Designing a nanobody against ribosomal protein bS20

The target was small ribosomal subunit protein bS20 from Chloroflexota.

Target sequence: MPNTKKNPSALKVERRDARKAIYRGIVRSSTRTEIKKVRSLIAAGKLTEAEEALRPALSALDKAAEKGVIHKNNAARRKSRLVAALSKAKELS

Starting nanobody, numbered sequentially along the chain: QVQLVESGGALVQPGGSLRLSCAASGFISRNAWLRWYRQAPGKEREWVAGMFTAIGETSYEDSVKGRFTISRDDARNTVYLQMNSLKPEDTAVYYCNVNSGRDYWGQGTQVTVSS

Predicted structure:
Amino acid sequence: MPNTKKNPSALKVERRDARKAIYRGIVRSSTRTEIKKVRSLIAAGKLTEAEEALRPALSALDKAAEKGVIHKNNAARRKSRLVAALSKAKELS
Amino acid sequence: QVQLVESGGALVQPGGSLRLSCAASGFISRNAWLRWYRQAPGKEREWVAGMFTAIGETSYEDSVKGRFTISRDDARNTVYLQMNSLKPEDTAVYYCNVNSGRDYWGQGTQVTVSS
Repeated sequence: MPNTKKNPSALKVERRDARKAIYRGIVRSSTRTEIKKVRSLIAAGKLTEAEEALRPALSALDKAAEKGVIHKNNAARRKSRLVAALSKAKELS
Repeated sequence: QVQLVESGGALVQPGGSLRLSCAASGFISRNAWLRWYRQAPGKEREWVAGMFTAIGETSYEDSVKGRFTISRDDARNTVYLQMNSLKPEDTAVYYCNVNSGRDYWGQGTQVTVSS
């Protein structure tokens, strides 16, 4: 039967990779929370509050892209869609 | 011009479920609020749930969160309210509302939750 015991270097790499995955998950989750906050406020028609929530959401997208957690093109697209949605909602108000 | 017709209101027992429909005649803009309101006897009309069509995200009044779901079928030009775990306090006339700069209202559908 093949030897499945891992050497110390392989175990160190596995632990590092696990920590990176946890970190990336936290950044993605917090970014989604900020975006959902803006979108939910728009859905409720609370546009002043949505504007206040917009800056933190845009910042979270920029930081996630800067940290390499999401691609910069993804961040740019999501920022554009969020700004456009709020702008459209304000035009109807 | 948009006309709205609600349907699906009924008498149900506590804990039951209902699905309300709001059929729209005419075009609903990509930039509109789709909303459900309700009015119980002797009370003011209150907002229940909403969606802004451009983004599709939904929002709910606190007392219905987790029990009610607003949704939309673009192909049928229809807005829905799925109501689960119904309580006597949910008894009301339910109104569909579309706002795209102008307000459009349906005539309402009666929901009664009673033993």

All structures and effects of sequence changes described here were inferred from computational predictions, and none was measured.

Trial 1. The first change was Asn99→Leu in the binder's CDR3, where the asparagine had no consistent contact with the target. Predicted binding was improved, and the variant became the parent. Leu99 made no steady contact either, but binder Asn31 now reached target Leu92, Trp33 reached target Ser93, and Glu57 formed a salt bridge with target Lys36. The benefit was probably indirect, perhaps through a shift in how the loops sat.

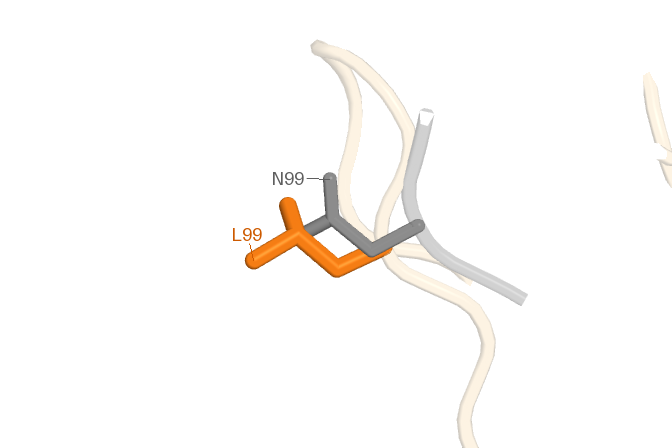
Asn99→Leu, with the old side chain gray and the new one orange; target residues, blue in other close-ups, are too distant to be drawn. In every panel, a dashed line is a polar contact in that particular model; the text counts only contacts that most of the models share.

Trial 2. Phe52→His in CDR2 was combined with Gly101→Glu in CDR3. Phe52 lay against target Ile42, Lys88, Ala89 and Leu92, spanning two helices, while Gly101 only grazed Leu92. The variant ranked far lower and was dropped. His52 merely brushed target Ala43, Ala89 and Leu92, and Glu101 found no steady partner. The more polar ring probably suited this nonpolar patch poorly, although the glutamate may have contributed.

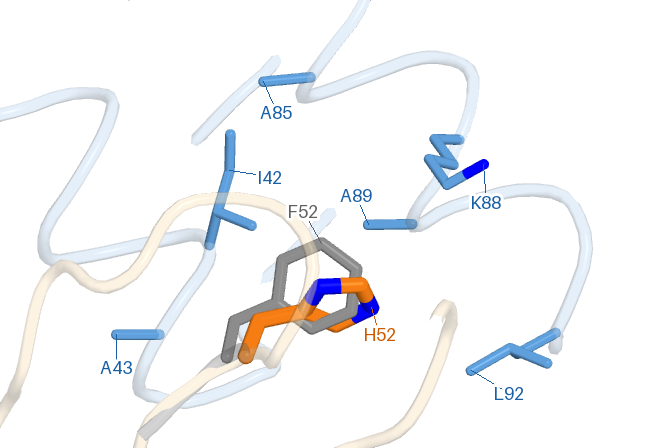
Phe52→His beside target Ile42, Ala43, Lys88, Ala89 and Leu92.

Trial 3. Trp33→Tyr in CDR1 came with Thr58→Ile in CDR2. Trp33 hydrogen-bonded to the backbone of target Ile42 and covered Ala43, Gly45, Leu47, Ala89, Leu92 and Ser93; Thr58 skimmed target Ser40 and Ala43. The pair was predicted to diminish binding sharply and was discarded. The variant could not be placed reliably on the target, so contacts could not show which change was responsible.

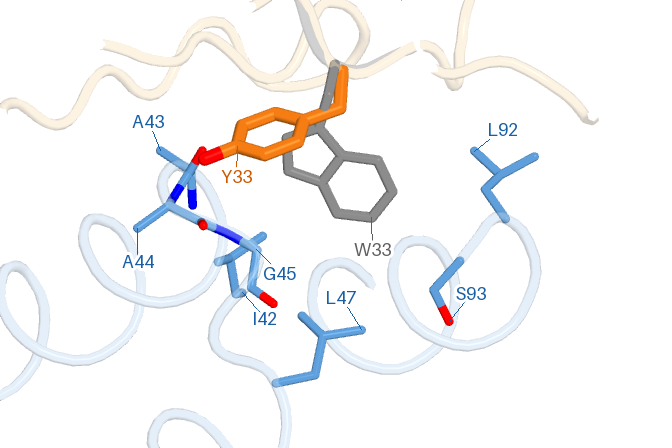
Trp33→Tyr overlaid on the parent's pose, with target Ile42, Gly45, Leu47 and Leu92.

Trial 4. Two CDR2 changes were made, Phe52→Gln and Glu57→Trp. Phe52 occupied the patch around target Ile42 and Ala89, while Glu57 touched target Ala43 and formed salt bridges with Lys36 and Arg39. Predicted binding was greatly reduced, and the parent was kept. No dependable model of the complex emerged. Giving up a hydrophobic ring and a complementary charge at once was a plausible cause.

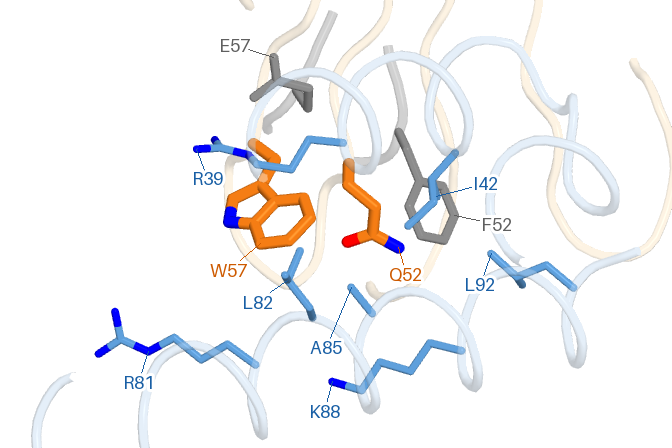
Glu57→Trp and Phe52→Gln, with target Arg39, Ile42, Ala85, Lys88 and Leu92.

Trial 5. Gly50→Val added a branched side chain to a CDR2 position that lightly touched target Ala43. The change was computed to be highly unfavorable and was not retained. The binding geometry became uncertain. Glycine takes up minimal room and permits unusual backbone angles, so valine may have crowded its neighbors or strained the binder's backbone.

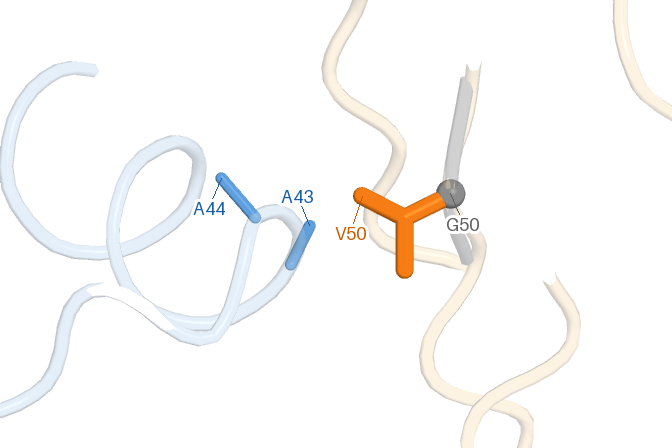
Gly50→Val overlaid on the parent's pose, near target Ala43 and Ala44.

Trial 6. Phe52→Asn and Glu57→Tyr replaced the binder's ring between the target helices and its acid beside target Lys36 and Arg39. This variant was expected to be a much weaker binder and was set aside. Its placement on the target was unresolved. Asparagine offers little nonpolar surface and tyrosine lacks a negative charge, so either change could have been costly.

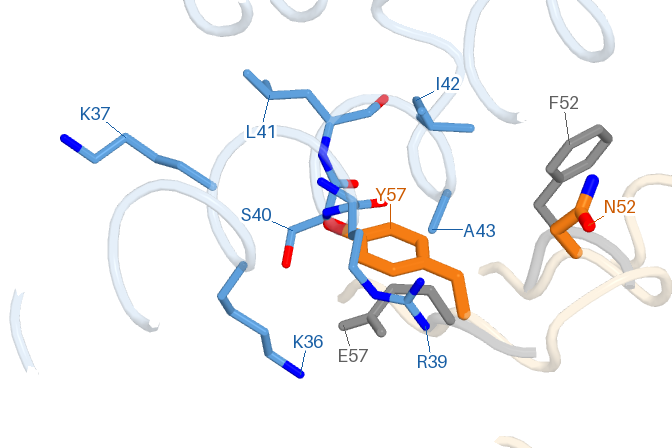
Glu57→Tyr and Phe52→Asn overlaid on the parent's pose, with target Lys36, Arg39, Ile42 and Ala43.

Trial 7. Ser59→Asp altered a CDR2 residue that rested against target Ala43 and Ala44. The variant ranked far below the parent, which stayed in place. There was no trustworthy arrangement to inspect, but a likely explanation was the cost of stripping water from a carboxylate beside alanines, which offer no compensating charge.

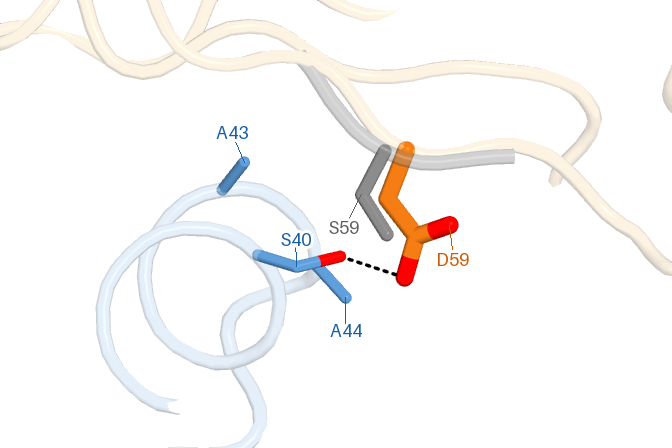
Ser59→Asp near target Ser40, Ala43 and Ala44.

Trial 8. Trp33→Leu shrank the CDR1 residue that bonded to the backbone of target Ile42 and spread over the surface around Gly45 and Leu92. The change was predicted to boost binding and was carried forward. Leu33 touched only target Ala43. However, binder Asn31 gained a hydrogen bond to the backbone of target Lys88, and Leu99 reached target Leu92. Binder Ile55 met target Ala85 while losing Ile42 and its backbone hydrogen bond to Arg39. Removing the bulky indole may have let the surrounding loops settle more favorably.

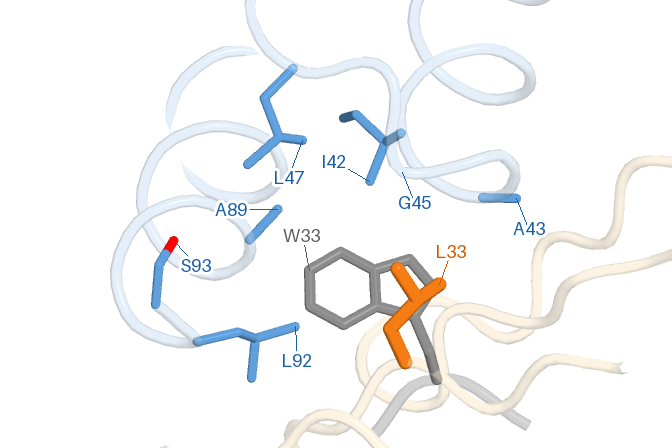
Trp33→Leu among target Ile42, Ala43, Gly45, Ala89 and Leu92.

Trial 9. Phe52→Gln was now made alone, at the binder position facing target Ile42, Lys88, Ala89 and Leu92. Predicted binding was severely reduced, so phenylalanine stayed. Gln52 lay against target Ala85 and hydrogen-bonded to its backbone, and binder Asn31 bonded to target Glu91, but binder Glu57 and Ser59 both lost target Ala43. The new polar contacts apparently could not replace hydrophobic packing across both helices.

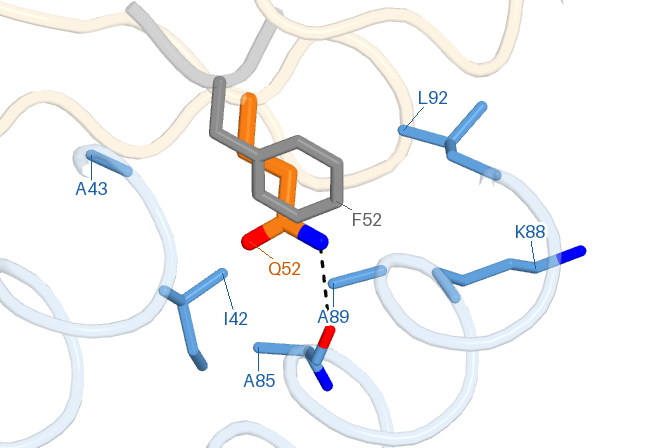
Phe52→Gln with target Ile42, Ala85, Lys88, Ala89 and Leu92.

Trial 10. Ile55→Phe enlarged a CDR2 side chain that lay against target Arg39 and Ala85. The result ranked much lower and was rejected. Phe55 contacted target Ala84, Ala85 and Lys88, leaving Arg39, while binder Glu57 lost target Ala43 and Ser59 lost target Ala44. The ring may have drawn the loop toward one helix at the expense of the other.

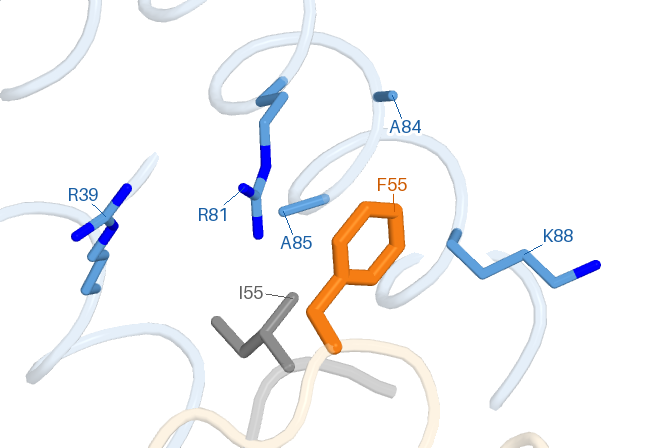
Ile55→Phe with target Arg39, Ala84, Ala85 and Lys88.

Trial 11. Ser100→Leu changed a CDR3 residue in glancing contact with target Leu92. Predicted binding was essentially unchanged, and the parent kept its serine. Leu100 made the same marginal contact, suggesting that extra hydrophobic surface was of little use where it did not nestle against the target.

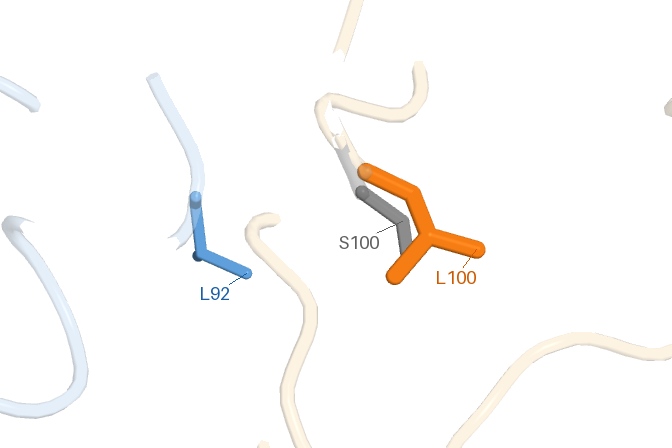
Ser100→Leu near target Leu92.

Trial 12. Glu57→Asp shortened the binder's acid, which paired with target Lys36 and Arg39 and touched Ala43. The variant ranked about level with the parent and was not adopted. Asp57 kept the salt bridge to Arg39 alone. Binder Phe52 gained target Ala43, while Ile55 lost target Arg39 and Ala85. A negative charge near this basic patch seemed to matter more than its exact reach.

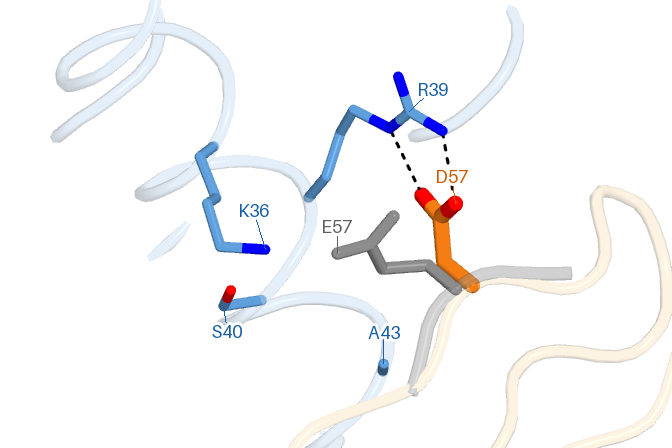
Glu57→Asp with target Lys36, Arg39, Ser40 and Ala43.

Trial 13. Leu33→Phe returned an aromatic ring to the CDR1 position where leucine touched target Ala43. The change was computed to be roughly neutral, and leucine remained. Phe33 reached target Gly45, Ala89 and Leu92 as well as Ala43, but binder Phe52 lost its contact with Leu92, and binder Gly101 lost its backbone hydrogen bond to that residue. The gains and losses may have cancelled.

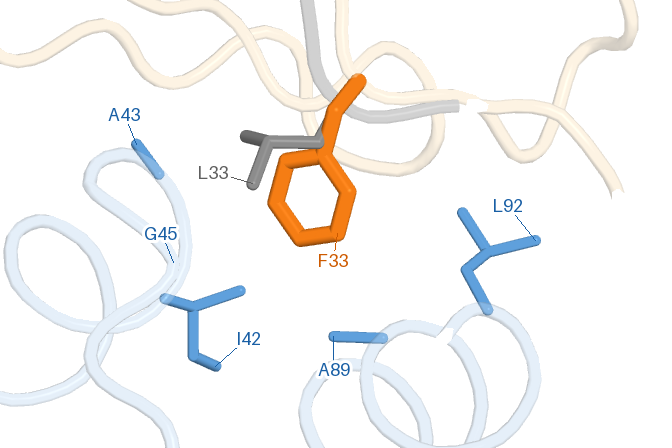
Leu33→Phe among target Ala43, Gly45, Ala89 and Leu92.

Trial 14. Asn31→Asp in CDR1 was paired with Ala54→Pro in CDR2. Asn31 touched target Lys88 and Leu92 and hydrogen-bonded to the Lys88 backbone; Ala54 scarcely reached Lys88. Expected to be a stronger binder, this variant became the parent. Asp31 formed a salt bridge with Lys88, and Pro54 packed against the same lysine. Binder Phe52 added target Ala43 and Ala85, and Leu99 added target Ser93. Charge pairing and a stiffer loop could both have helped, but this trial did not separate them.

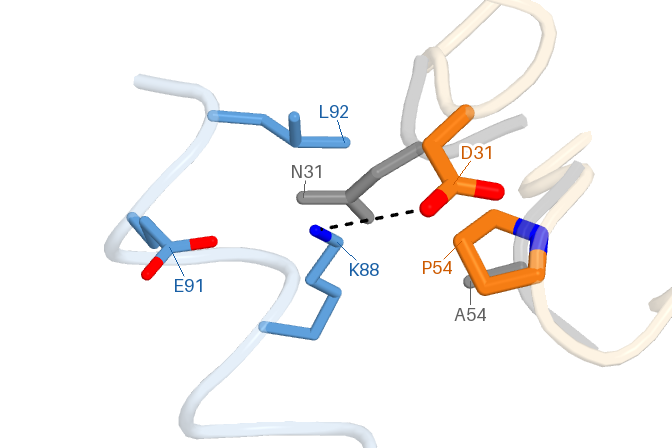
Asn31→Asp and Ala54→Pro with target Lys88, Glu91 and Leu92.

Trial 15. Asp31→His replaced the binder's salt-bridge partner for target Lys88. It was predicted to diminish binding greatly, and aspartate was retained. His31 only grazed target Leu92, while binder Pro54 lost Lys88 and Leu99 lost target Ser93. Because proline was still present, the result pointed to a role for the acid itself, although histidine's greater bulk may also have hurt.

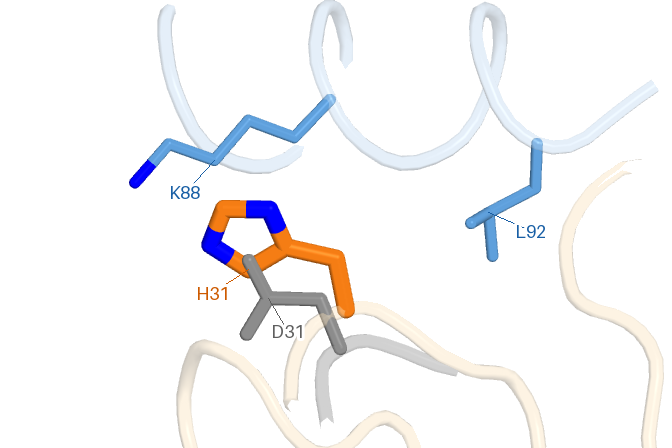
Asp31→His beside target Lys88 and Leu92.

Trial 16. Phe52→Tyr and Ile55→Leu were made together in CDR2. Phe52 contacted target Ile42, Ala43, Ala85, Lys88 and Ala89, and Ile55 contacted target Arg39 and Ala85. The pair ranked far lower, and neither change was kept. The prediction gave no reliable binding orientation. Burying tyrosine's hydroxyl on a nonpolar surface may have been costly, but leucine's different branching could not be excluded as a cause.

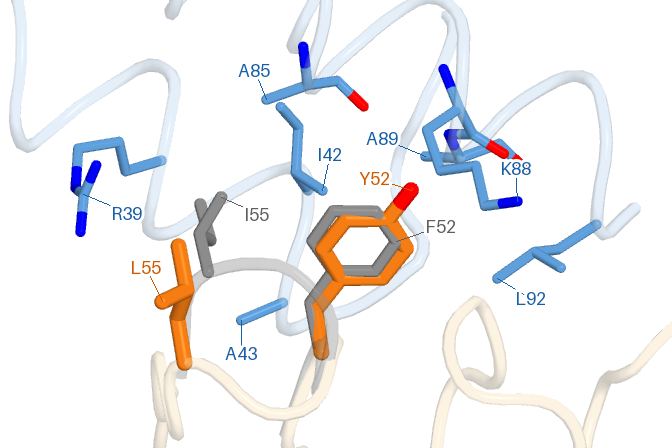
Phe52→Tyr and Ile55→Leu overlaid on the parent's pose, with target Arg39, Ile42, Ala85 and Ala89.

Trial 17. Leu33→Ile and Ser100→Thr introduced beta-branched residues into CDR1 and CDR3. Leu33 rested on target Ala43, and Ser100 brushed target Leu92. Predicted binding was improved, and both changes were kept. Ile33 contacted target Gly45 and Ala89, while Thr100 remained peripheral. Binder Arg35 gained a hydrogen bond to the backbone of target Ala44, and the backbones of binder Met51 and target Ala43 bonded, although binder Glu57 lost its salt bridge to target Arg39. The contacts suggested a closer fit around position 33, but neither change was tested alone.

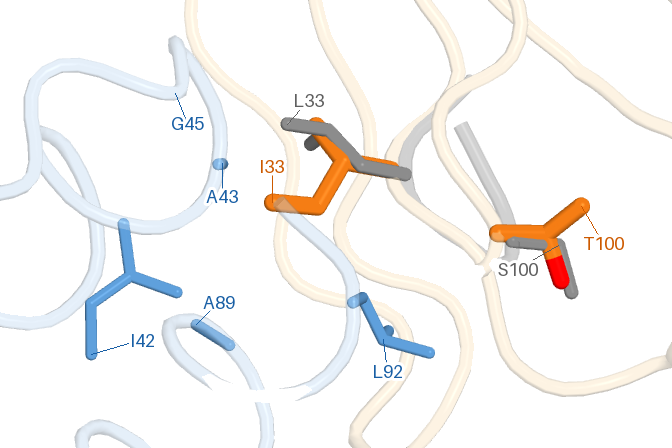
Leu33→Ile and Ser100→Thr with target Ala43, Gly45, Ala89 and Leu92.

Trial 18. Phe52→Ile put an aliphatic side chain in place of the binder's ring, which touched target Ile42, Ala43, Ala85, Lys88, Ala89 and Leu92. This was computed to be strongly unfavorable, and the parent stood. The variant had no well-defined position on the target. Hydrophobicity alone seemed insufficient, and the ring's flat shape and reach probably mattered too.

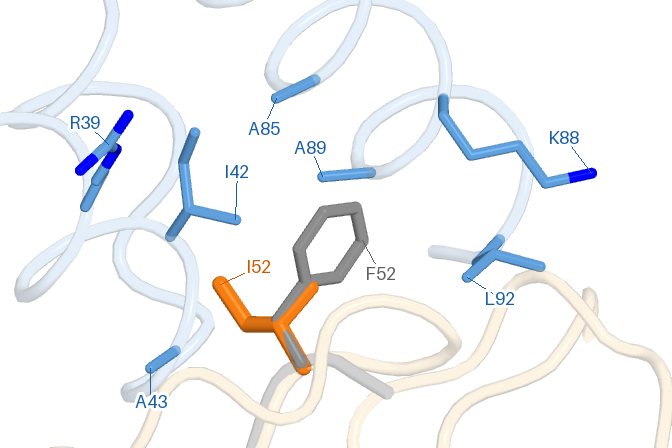
Phe52→Ile overlaid on the parent's pose, with target Ile42, Ala85, Lys88, Ala89 and Leu92.

The best design came from trial 17. It ranked far higher than the start and had a confidently predicted interface. Its net changes were Asn31→Asp, Trp33→Ile (by way of leucine), Ala54→Pro, Asn99→Leu and Ser100→Thr.

Final sequence: QVQLVESGGALVQPGGSLRLSCAASGFISRDAILRWYRQAPGKEREWVAGMFTPIGETSYEDSVKGRFTISRDDARNTVYLQMNSLKPEDTAVYYCNVLTGRDYWGQGTQVTVSS

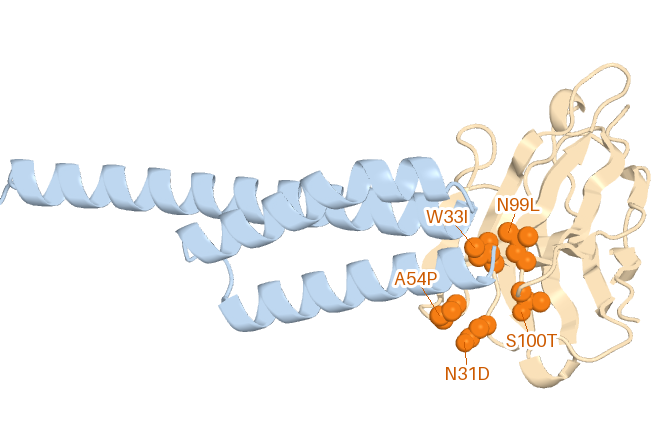
The whole final complex, with the target pale blue, the binder pale orange and side chains that differ from the start as orange spheres.

Against this target, the predictions favored a hydrophobic center flanked by acids. Binder Phe52 supplied the center, bridging target Ile42 and Ala43 on one helix and Ala85, Lys88, Ala89 and Leu92 on the other. Binder Asp31 paired with target Lys88, and position 57 faced target Lys36 and Arg39, where glutamate and aspartate served about equally. At binder position 33, a nonpolar side chain smaller than tryptophan was preferred, with isoleucine in the best design. Binder Trp47, Ile55 and Leu99 added packing, while Arg35, Met51, Ser59 and Gly101 hydrogen-bonded to the target's backbone.

The predictions disfavored every variant that replaced binder Phe52, although only glutamine and isoleucine were tested alone. They also argued against valine at binder position 50, aspartate at 59, phenylalanine at 55 and histidine at 31. Added bulk brought no predicted gain at position 100, and small, uncharged residues were favored at positions 50 and 59, where the binder passed over target Ala43.